# Antibody Fv mutations at the surface of a Sinomonas I42 family protein

The target was a Sinomonas protein of the protease inhibitor I42 family, and the sequence used may represent one domain of it. Its site combined strands bearing aliphatic and charged side chains with two loops, one rich in glycine and the other presenting a proline and a tryptophan.

Target sequence: MERTPETHEVRAVDAGAELEVALSSPGGSGYRWELAELGRGTELVTERPVEPSSSATPGSGRLQRFVLRAGAESGVVTFQLRRPWEPHPVRTHAVDIRVHP

Starting antibody Fv: VH: EVQLQESGPSLVKPSQTLSLTCSVTGDSDDDDYWSWIRKFPGNKLEYMGYINDEGKSEYHPSLKSRISITRDTSKNQHYLQLSSVTTEDTATYYCANLDYGYWGEGTLVTVSA VL: DIVLTQSPATLSVTPGDSVSLSCRASQSVGLNLHWYQQKSHESPRLLIKYARALMSGIPSRFSGSGSGTDFTLSINSVETEDFGMYFCQQSYYGPFTFGGGTKLEIK

Here is the predicted structure of the unmutated complex.
Amino acid sequence: MERTPETHEVRAVDAGAELEVALSSPGGSGYRWELAELGRGTELVTERPVEPSSSATPGSGRLQRFVLRAGAESGVVTFQLRRPWEPHPVRTHAVDIRVHP
Amino acid sequence: EVQLQESGPSLVKPSQTLSLTCSVTGDSDDDDYWSWIRKFPGNKLEYMGYINDEGKSEYHPSLKSRISITRDTSKNQHYLQLSSVTTEDTATYYCANLDYGYWGEGTLVTVSA
Amino acid sequence: DIVLTQSPATLSVTPGDSVSLSCRASQSVGLNLHWYQQKSHESPRLLIKYARALMSGIPSRFSGSGSGTDFTLSINSVETEDFGMYFCQQSYYGPFTFGGGTKLEIK
């Protein structure tokens, strides 16, 4: 039985607010975070340019930053950590966006 | 900022090996996928393959028997070799990092007797 | 291989018109569908990533929609600088593939 490790976070925001999701990918491995699913009403505004890690440690990874915009309703956004040519993700991350009434 | 530049011969004879170099300058990190893409006459694009910072390569199945993508980390370069070329390999060749949308300027390679 | 079918092959318009370009995938690619513009004698330029996310520096008249198998690139009020080729590209399954392109040309 395959299991993909999952993490999640909750963000409480006003309708229409922008939020940044920062995800670290392993260094030297070729893995990248990709957007997998958008919740109803949520937009991906942009992915900010990836910045090199400030760590001096070899293989320390890169920080990917996704800017989302909440809609009128709460929803879940899902990200996957994958390499090209590999269909199954090795990790997933869920952002539970809770929109203030 | 990252810049990519292709270099190599613009004319190759049938049955020879096409060899191209991609030189990467700027702030490129070890996690990048370094890709080769070609555009045929008629505007058809084909993803040829990549090499990553672990040295892992993946190739388009139609090219697998005659393609090699390699790298030299000390020179920040990666290389395309395509053996046994025919006139059907005439195309503009690009190196790219598709994750960030960085493309080289492209180099036209003509395969002709 | 995932086949991406773009339509129409050529779209002739007057500056100021609004247009939609279609890309259909032979099987689901989720949101892993990206749009490029390529003008004559230039390298491809990434416009939209993940079907819907506008890249930095791309004019807001460009937008993307869709998921799974059916995708649309929309341009509101086409400007003269927008004429050229448009390609979709999927990154969900290897090998990555491109659509055949739509040529946007002046009427």

Every structure and every gain, loss or tie described here was computed rather than measured. Binder residues carry H: or L: for the heavy or light chain, and target residues have no prefix. Numbering runs sequentially along each chain instead of following an antibody scheme. Each candidate was built from and compared with the reference, the best design up to that point.

## The strand face and the glycine-rich loop

Candidate 1 combined H:Ser28→Arg, at a position without stable target contact, with L:Leu31→Gln in CDR-L1, where the leucine lay against Leu35, Glu37 and Leu38. Predicted affinity fell. The arginine found no partner and the glutamine retained only Leu35, suggesting that a polar amide covered this largely aliphatic patch less well.

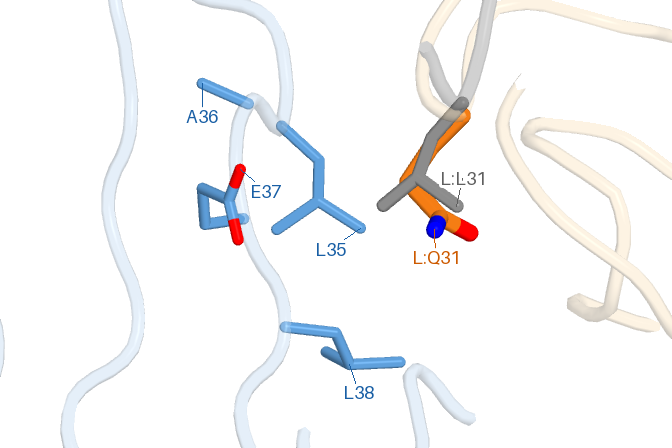
L:Leu31→Gln beside Leu35, Ala36, Glu37 and Leu38, with the old side chain in gray, the new one in orange and target residues in blue. Dashes in these pictures mark polar contacts in a single prediction; some don't hold up in repeat predictions, and the text doesn't count them.

Candidate 2 changed CDR-H1 with H:Asp27→Trp and H:Tyr33→Arg. The aspartate had grazed Pro52, while the tyrosine had contacted Gly30, Arg32 and Pro84 and hydrogen-bonded to the Gly30 backbone. The score was essentially unchanged, and neither mutation was kept. The tryptophan reached Val50, and the arginine stayed against Arg32 and Pro84 but lost Gly30. Added packing may have offset that loss and the repulsion from Arg32.

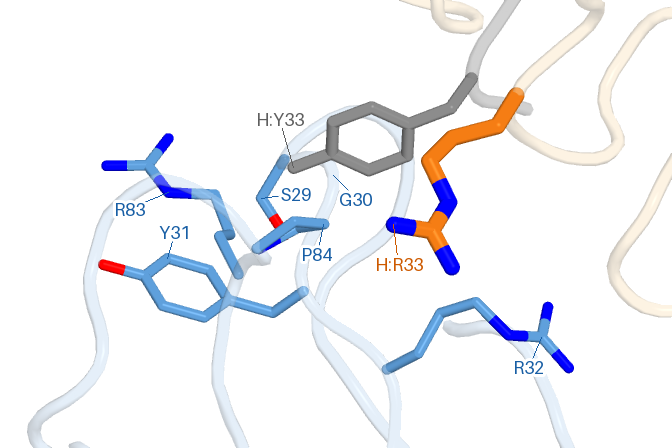
H:Tyr33→Arg with Gly30, Arg32 and Pro84.

Candidate 3 paired L:Asn32→Val, at the edge of Glu34 and Leu35, with L:Lys49→His, which replaced a framework lysine salt-bridged to Glu47. It was far inferior by the score. No reliable binding pose emerged, so contacts could not explain the result. Loss of the salt bridge was one possibility, since histidine is shorter and mostly uncharged.

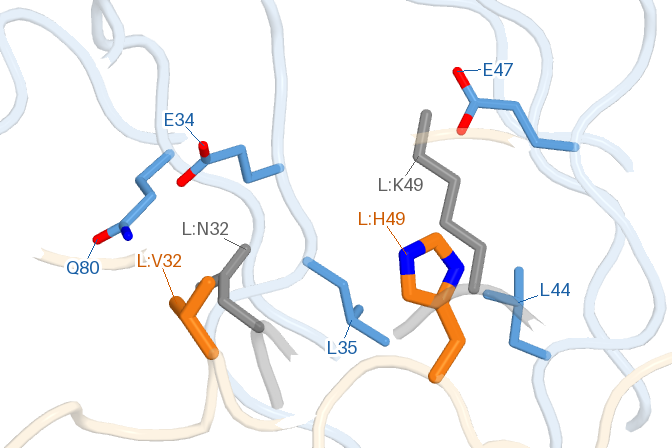
L:Asn32→Val and L:Lys49→His with Glu34, Leu35 and Glu47.

Candidate 4 carried H:Glu54→Tyr in CDR-H2 and L:Pro95→Val in CDR-L3. The glutamate had rested on Gly28 and Ser29 and formed a salt bridge with Arg83, and the proline had contacted Trp85. Predicted affinity held about level, and the reference stood. The tyrosine kept both glycine-loop contacts and hydrogen-bonded to the Ser29 backbone, while the L:Ser91 backbone bonded to Arg82. These gains may have balanced the missing salt bridge and the valine's separation from Trp85.

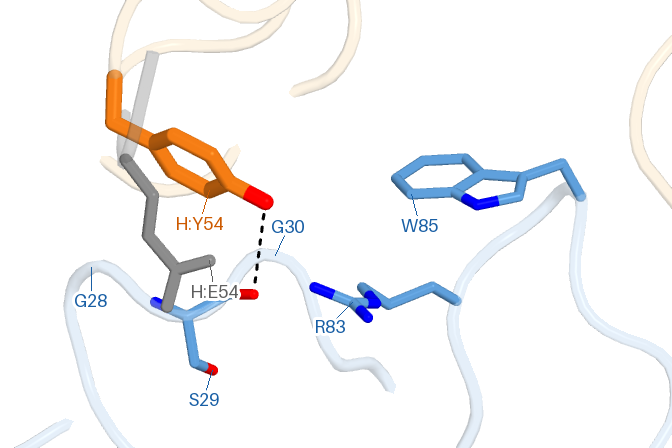
H:Glu54→Tyr near Gly28, Ser29 and Arg83.

Candidate 5 introduced H:Asp29→Gly, where the aspartate had brushed Pro52, and H:Tyr100→Thr in CDR-H3, where the tyrosine had met Val50 and hydrogen-bonded to Arg62. It roughly matched the reference in silico and was not adopted. Neither new residue held a stable contact, implying that the tyrosine's interactions had offered little net benefit.

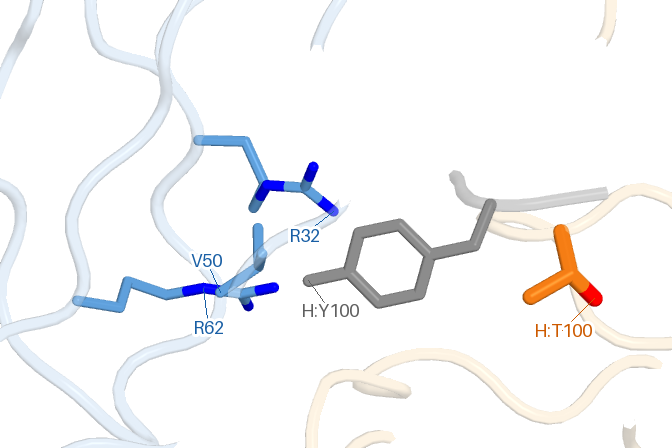
H:Tyr100→Thr near Arg32, Val50 and Arg62.

## Around Arg32, Pro84 and Trp85

Candidate 6 joined H:Tyr33→Ser, removing the ring that met Gly30, Arg32 and Pro84, to L:Gly94→Asp, at a CDR-L3 glycine in faint contact with Trp85. The pair was predicted to weaken binding greatly. The complex could not be modelled with confidence. Serine may have left a gap, or aspartate may have disturbed a turn suited to glycine.

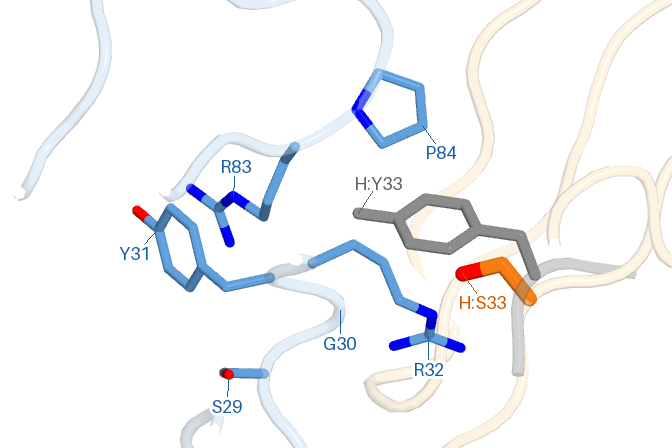
H:Tyr33→Ser, overlaid on the reference pose, with Gly30, Arg32 and Pro84.

Candidate 7 altered adjacent CDR-L3 residues through L:Pro95→Ile and L:Phe96→Leu. Both originals had lain against Trp85, and the phenylalanine also against Pro84. It underperformed in silico. The isoleucine only skimmed Trp85, and the leucine kept Trp85 but lost Pro84. Because replacing the proline had been tolerated in candidate 4, loss of the aromatic ring seemed the likelier cause, although it was not tested alone.

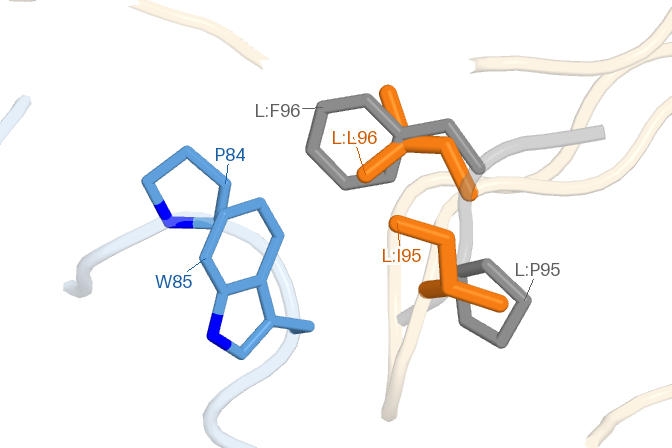
L:Pro95→Ile and L:Phe96→Leu beside Pro84 and Trp85.

Candidate 8 comprised H:Asp32→Asn, at an aspartate salt-bridged to Arg32 and Arg62, and H:Tyr33→Met, at the ring spanning Gly30, Arg32 and Pro84. The mutations were expected neither to help nor to hurt and were set aside. The asparagine made no lasting contact, the methionine held only Pro84, and H:Tyr50 lost its packing on Pro84. The contacts did not explain why these losses cost so little.

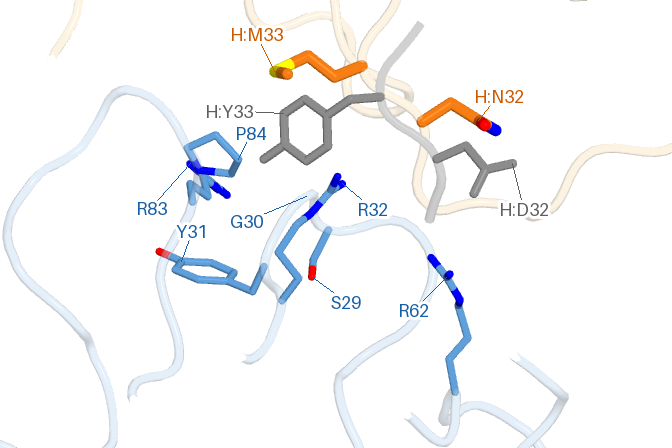
H:Asp32→Asn and H:Tyr33→Met with Gly30, Arg32, Arg62 and Pro84.

Candidate 9 combined H:Asp99→Tyr in CDR-H3 with L:Tyr92→Arg in CDR-L3. The aspartate had lain against Arg32 in a salt bridge, and the light-chain tyrosine had hydrogen-bonded to Arg82 through its backbone. Predicted affinity rose, and this became the reference. H:Tyr99 remained against Arg32, while L:Arg92 kept the backbone bond despite bringing like charge near Arg82, and L:Tyr93 lost Pro87. An aromatic ring can pair favorably with arginine at a lower desolvation cost than a carboxylate, which may have contributed, but neither mutation was isolated.

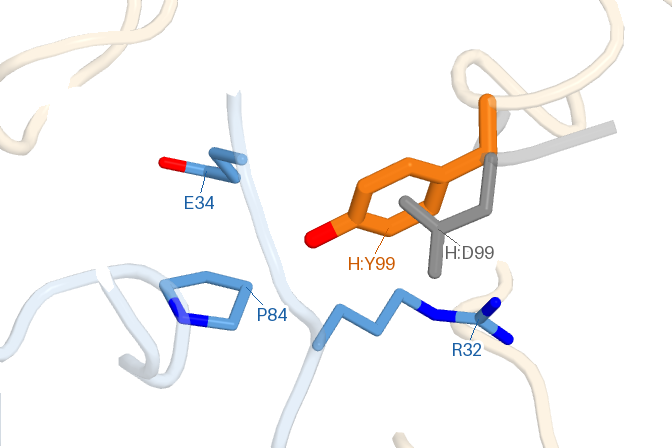
H:Asp99→Tyr with Arg32, Glu34 and Pro84.

## Light-chain contacts and CDR-H2

Candidate 10 shortened two side chains with L:Ala53→Gly and L:Ser91→Ala. The CDR-L2 alanine had sat on Leu44, and the serine had lightly touched Arg82. It was comparable by the score and was not retained. The glycine nearly lost Leu44, perhaps offset by a backbone hydrogen bond from L:Ala91 to Arg82 and renewed contact between L:Tyr93 and Pro87.

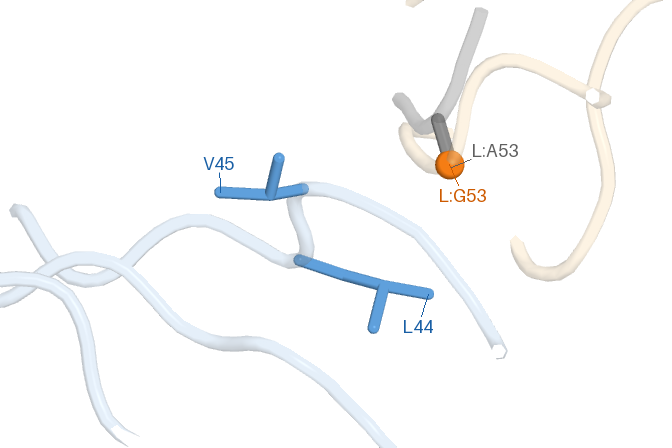
L:Ala53→Gly beside Leu44 and Val45.

Candidate 11 carried H:Glu54→Ser, where the glutamate lay on Gly28 and Ser29, and L:Asn32→Leu, where the asparagine just reached Glu34 and Leu35. It outperformed the reference in silico and replaced it. The leucine settled against Glu34, whereas the serine only grazed Gly28. Elsewhere, H:Asp29 gained a salt bridge to Arg32, H:Asp31 bonded to the Ser29 backbone, and L:Arg52 exchanged packing on Leu38 for a hydrogen bond to its backbone. Leucine may have covered the aliphatic stem of Glu34, which the shorter valine of candidate 3 might not have reached, though the heavy-chain adjustments could also have mattered.

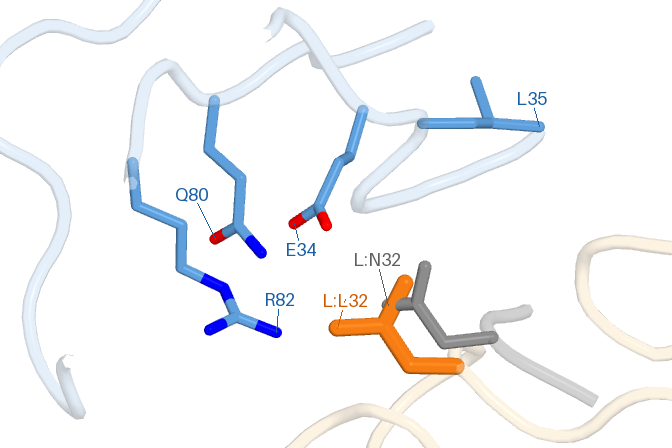
L:Asn32→Leu with Glu34, Leu35, Gln80 and Arg82.

Candidate 12 introduced L:Gly94→Leu and L:Pro95→Val, where the glycine had skimmed Trp85 and the proline had rested on it. Together they were expected to hurt binding. The leucine engaged Trp85 and the valine did not, while H:Tyr33 left Gly30 for Trp85 and H:Asp29 lost its salt bridge to Arg32. Bulk beside the tryptophan may therefore have disturbed contacts across the interface.

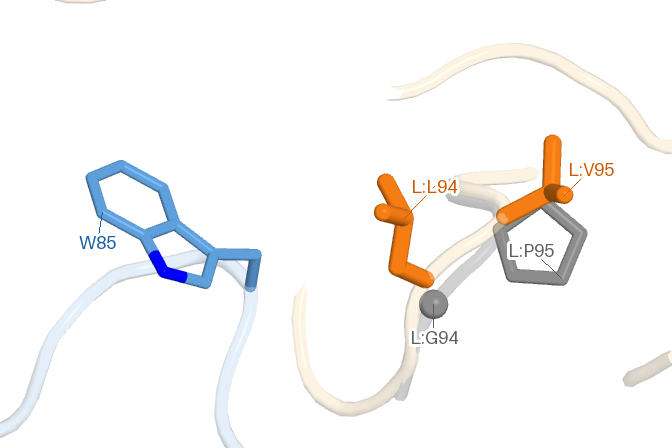
L:Gly94→Leu and L:Pro95→Val beside Trp85.

Candidate 13 paired H:Tyr50→Lys with L:Tyr50→Arg. The heavy-chain ring had covered Pro84 and Trp85, and the light-chain ring Glu34, Leu35 and Leu44. Predicted affinity fell sharply. With no dependable pose, new contacts could not be assigned. Flexible, charged side chains were probably poor substitutes for rings on these largely nonpolar patches.

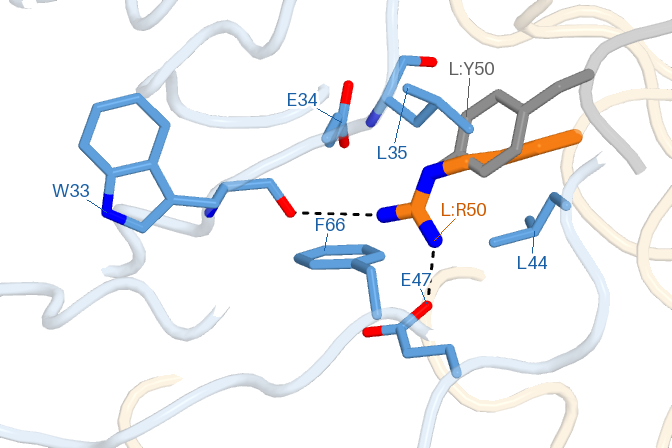
L:Tyr50→Arg with Glu34, Leu35, Leu44 and Glu47.

## CDR-H3 and the light-chain loops

Candidate 14 combined H:Tyr100→Asp with L:Gly30→Leu. By then the tyrosine made only glancing contact with Arg32, Val50 and Arg62, and the CDR-L1 glycine had no stable partner. The pair was predicted to strengthen binding and was carried forward. The leucine reached Ala36, while the aspartate made no persistent contact. H:Tyr50 and H:Leu98 gained interactions with Pro84, and H:Lys56 with Arg83, although H:Tyr99 lost Glu47 and H:Asp31 no longer packed against Gly28. Wider nonpolar coverage and a negative charge in the vicinity of the target's arginines were both plausible contributors.

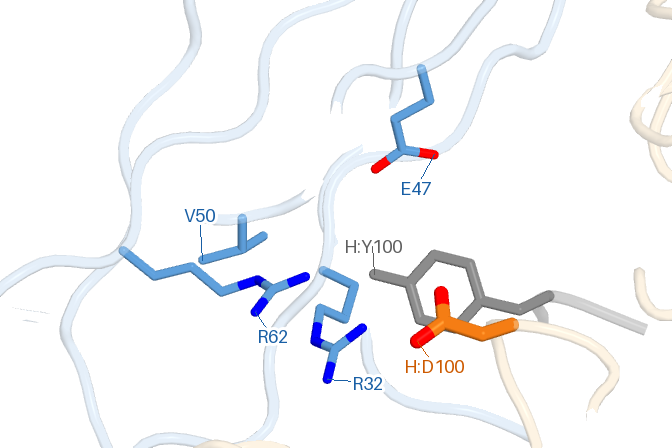
H:Tyr100→Asp with Arg32, Glu47, Val50 and Arg62.

Candidate 15 joined the reversion H:Asp100→Tyr, at a residue without a stable partner, to L:Gly94→Ser, on the fringe of Trp85. It underperformed by a wide margin in silico. Contacts at both positions were much as before, but H:Tyr50 lost Pro84 and H:Lys56 lost Arg83, while new contacts included H:Tyr99 with Gln64. The effect thus appeared indirect and could have arisen from either mutation.

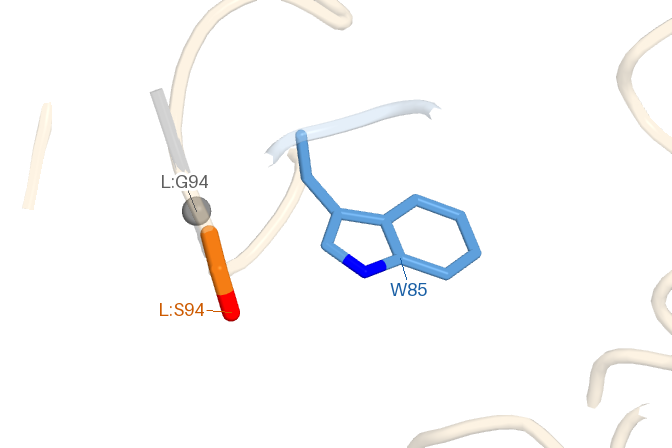
L:Gly94→Ser beside Trp85.

Candidate 16 carried H:Asp30→Ser, at a position with no lasting contact, and L:Tyr50→Glu, at the ring covering Glu34, Leu35 and Leu44. It was markedly inferior by the score. The serine brushed Arg62, and the glutamate made only a hydrogen bond to the Leu35 backbone. H:Asp100 gained a salt bridge to Arg32, but H:Lys56 and H:Leu98 lost their packing. Removing the ring and placing an acid near Glu34 was the likely source of the penalty.

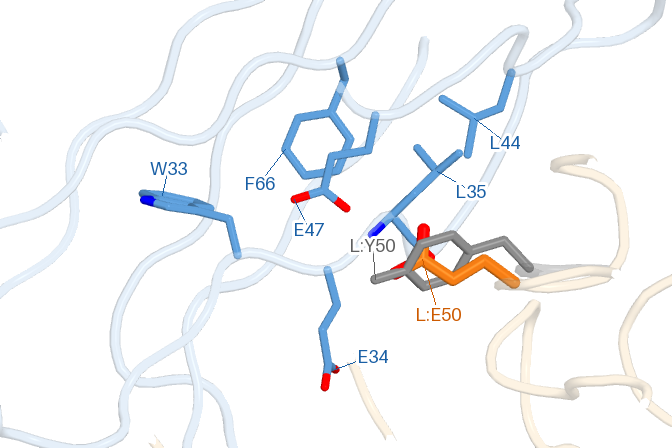
L:Tyr50→Glu with Glu34, Leu35, Leu44 and Glu47.

Candidate 17 comprised H:Tyr59→Phe, at the margin of Trp85, and H:Tyr99→Trp, where the tyrosine lay on Arg32 and Pro84. Predicted affinity scarcely moved, and the reference was retained. The phenylalanine stayed peripheral, while the tryptophan kept both contacts and added Glu34. The smaller ring apparently already supplied most of what this position could offer.

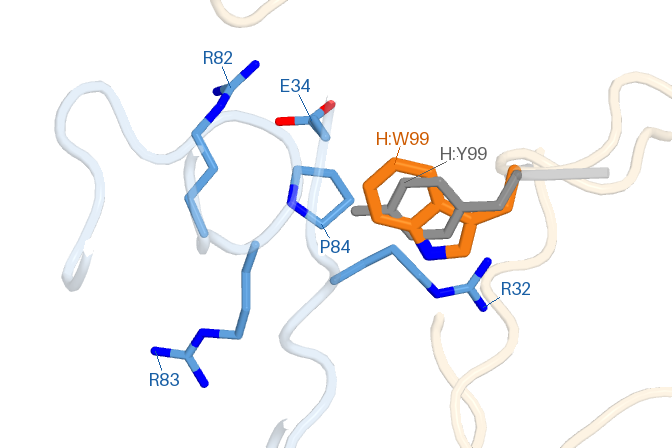
H:Tyr99→Trp with Arg32, Glu34 and Pro84.

## The interface as a whole

Candidate 14 was the best design overall, far superior to the start by the score and with a confidently predicted interface. It contained H:Glu54→Ser, H:Asp99→Tyr, H:Tyr100→Asp, L:Gly30→Leu, L:Asn32→Leu and L:Tyr92→Arg.

Final sequence: VH: EVQLQESGPSLVKPSQTLSLTCSVTGDSDDDDYWSWIRKFPGNKLEYMGYINDSGKSEYHPSLKSRISITRDTSKNQHYLQLSSVTTEDTATYYCANLYDGYWGEGTLVTVSA VL: DIVLTQSPATLSVTPGDSVSLSCRASQSVLLLLHWYQQKSHESPRLLIKYARALMSGIPSRFSGSGSGTDFTLSINSVETEDFGMYFCQQSRYGPFTFGGGTKLEIK

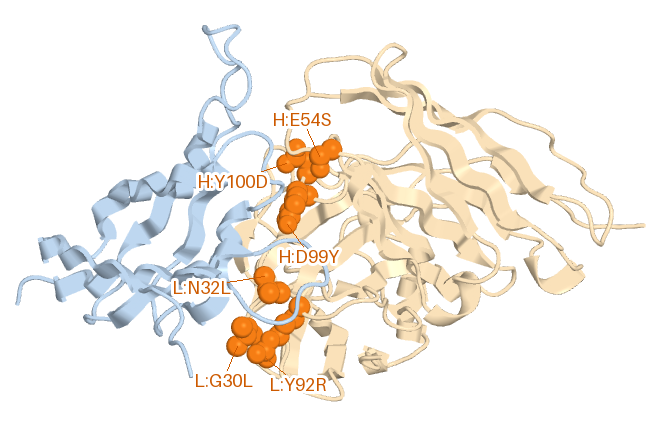
The final complex, with the target in pale blue, the binder in pale orange and side chains that differ from the start as orange spheres.

Because mutations came in pairs, preferences at single positions remained inferences. On the strands, the predictions favored nonpolar coverage: L:Leu30, L:Leu31 and L:Leu32 along Glu34 to Leu38, and the ring of L:Tyr50 over Glu34, Leu35 and Leu44, with L:Lys49 pairing with Glu47. Around Pro84 and Trp85, they favored an aromatic enclosure of H:Tyr47, H:Tyr50 and L:Phe96, with L:Gly94 preserved, since every candidate that replaced it underperformed in silico.

At Arg32, the predictions favored an aromatic side chain, H:Tyr99 or equally tryptophan, with acidic residues nearby, although individual salt bridges there appeared dispensable. H:Tyr33 tolerated the long side chains of arginine and methionine, and H:Ser54 and H:Asp100 needed little direct contact. The changes to avoid, by these predictions, were a charge in place of either Tyr50 of the binder, a polar replacement for L:Leu31, any side chain at L:Gly94 and, less certainly, a very small residue at H:Tyr33 or loss of the L:Phe96 ring or the L:Lys49 charge.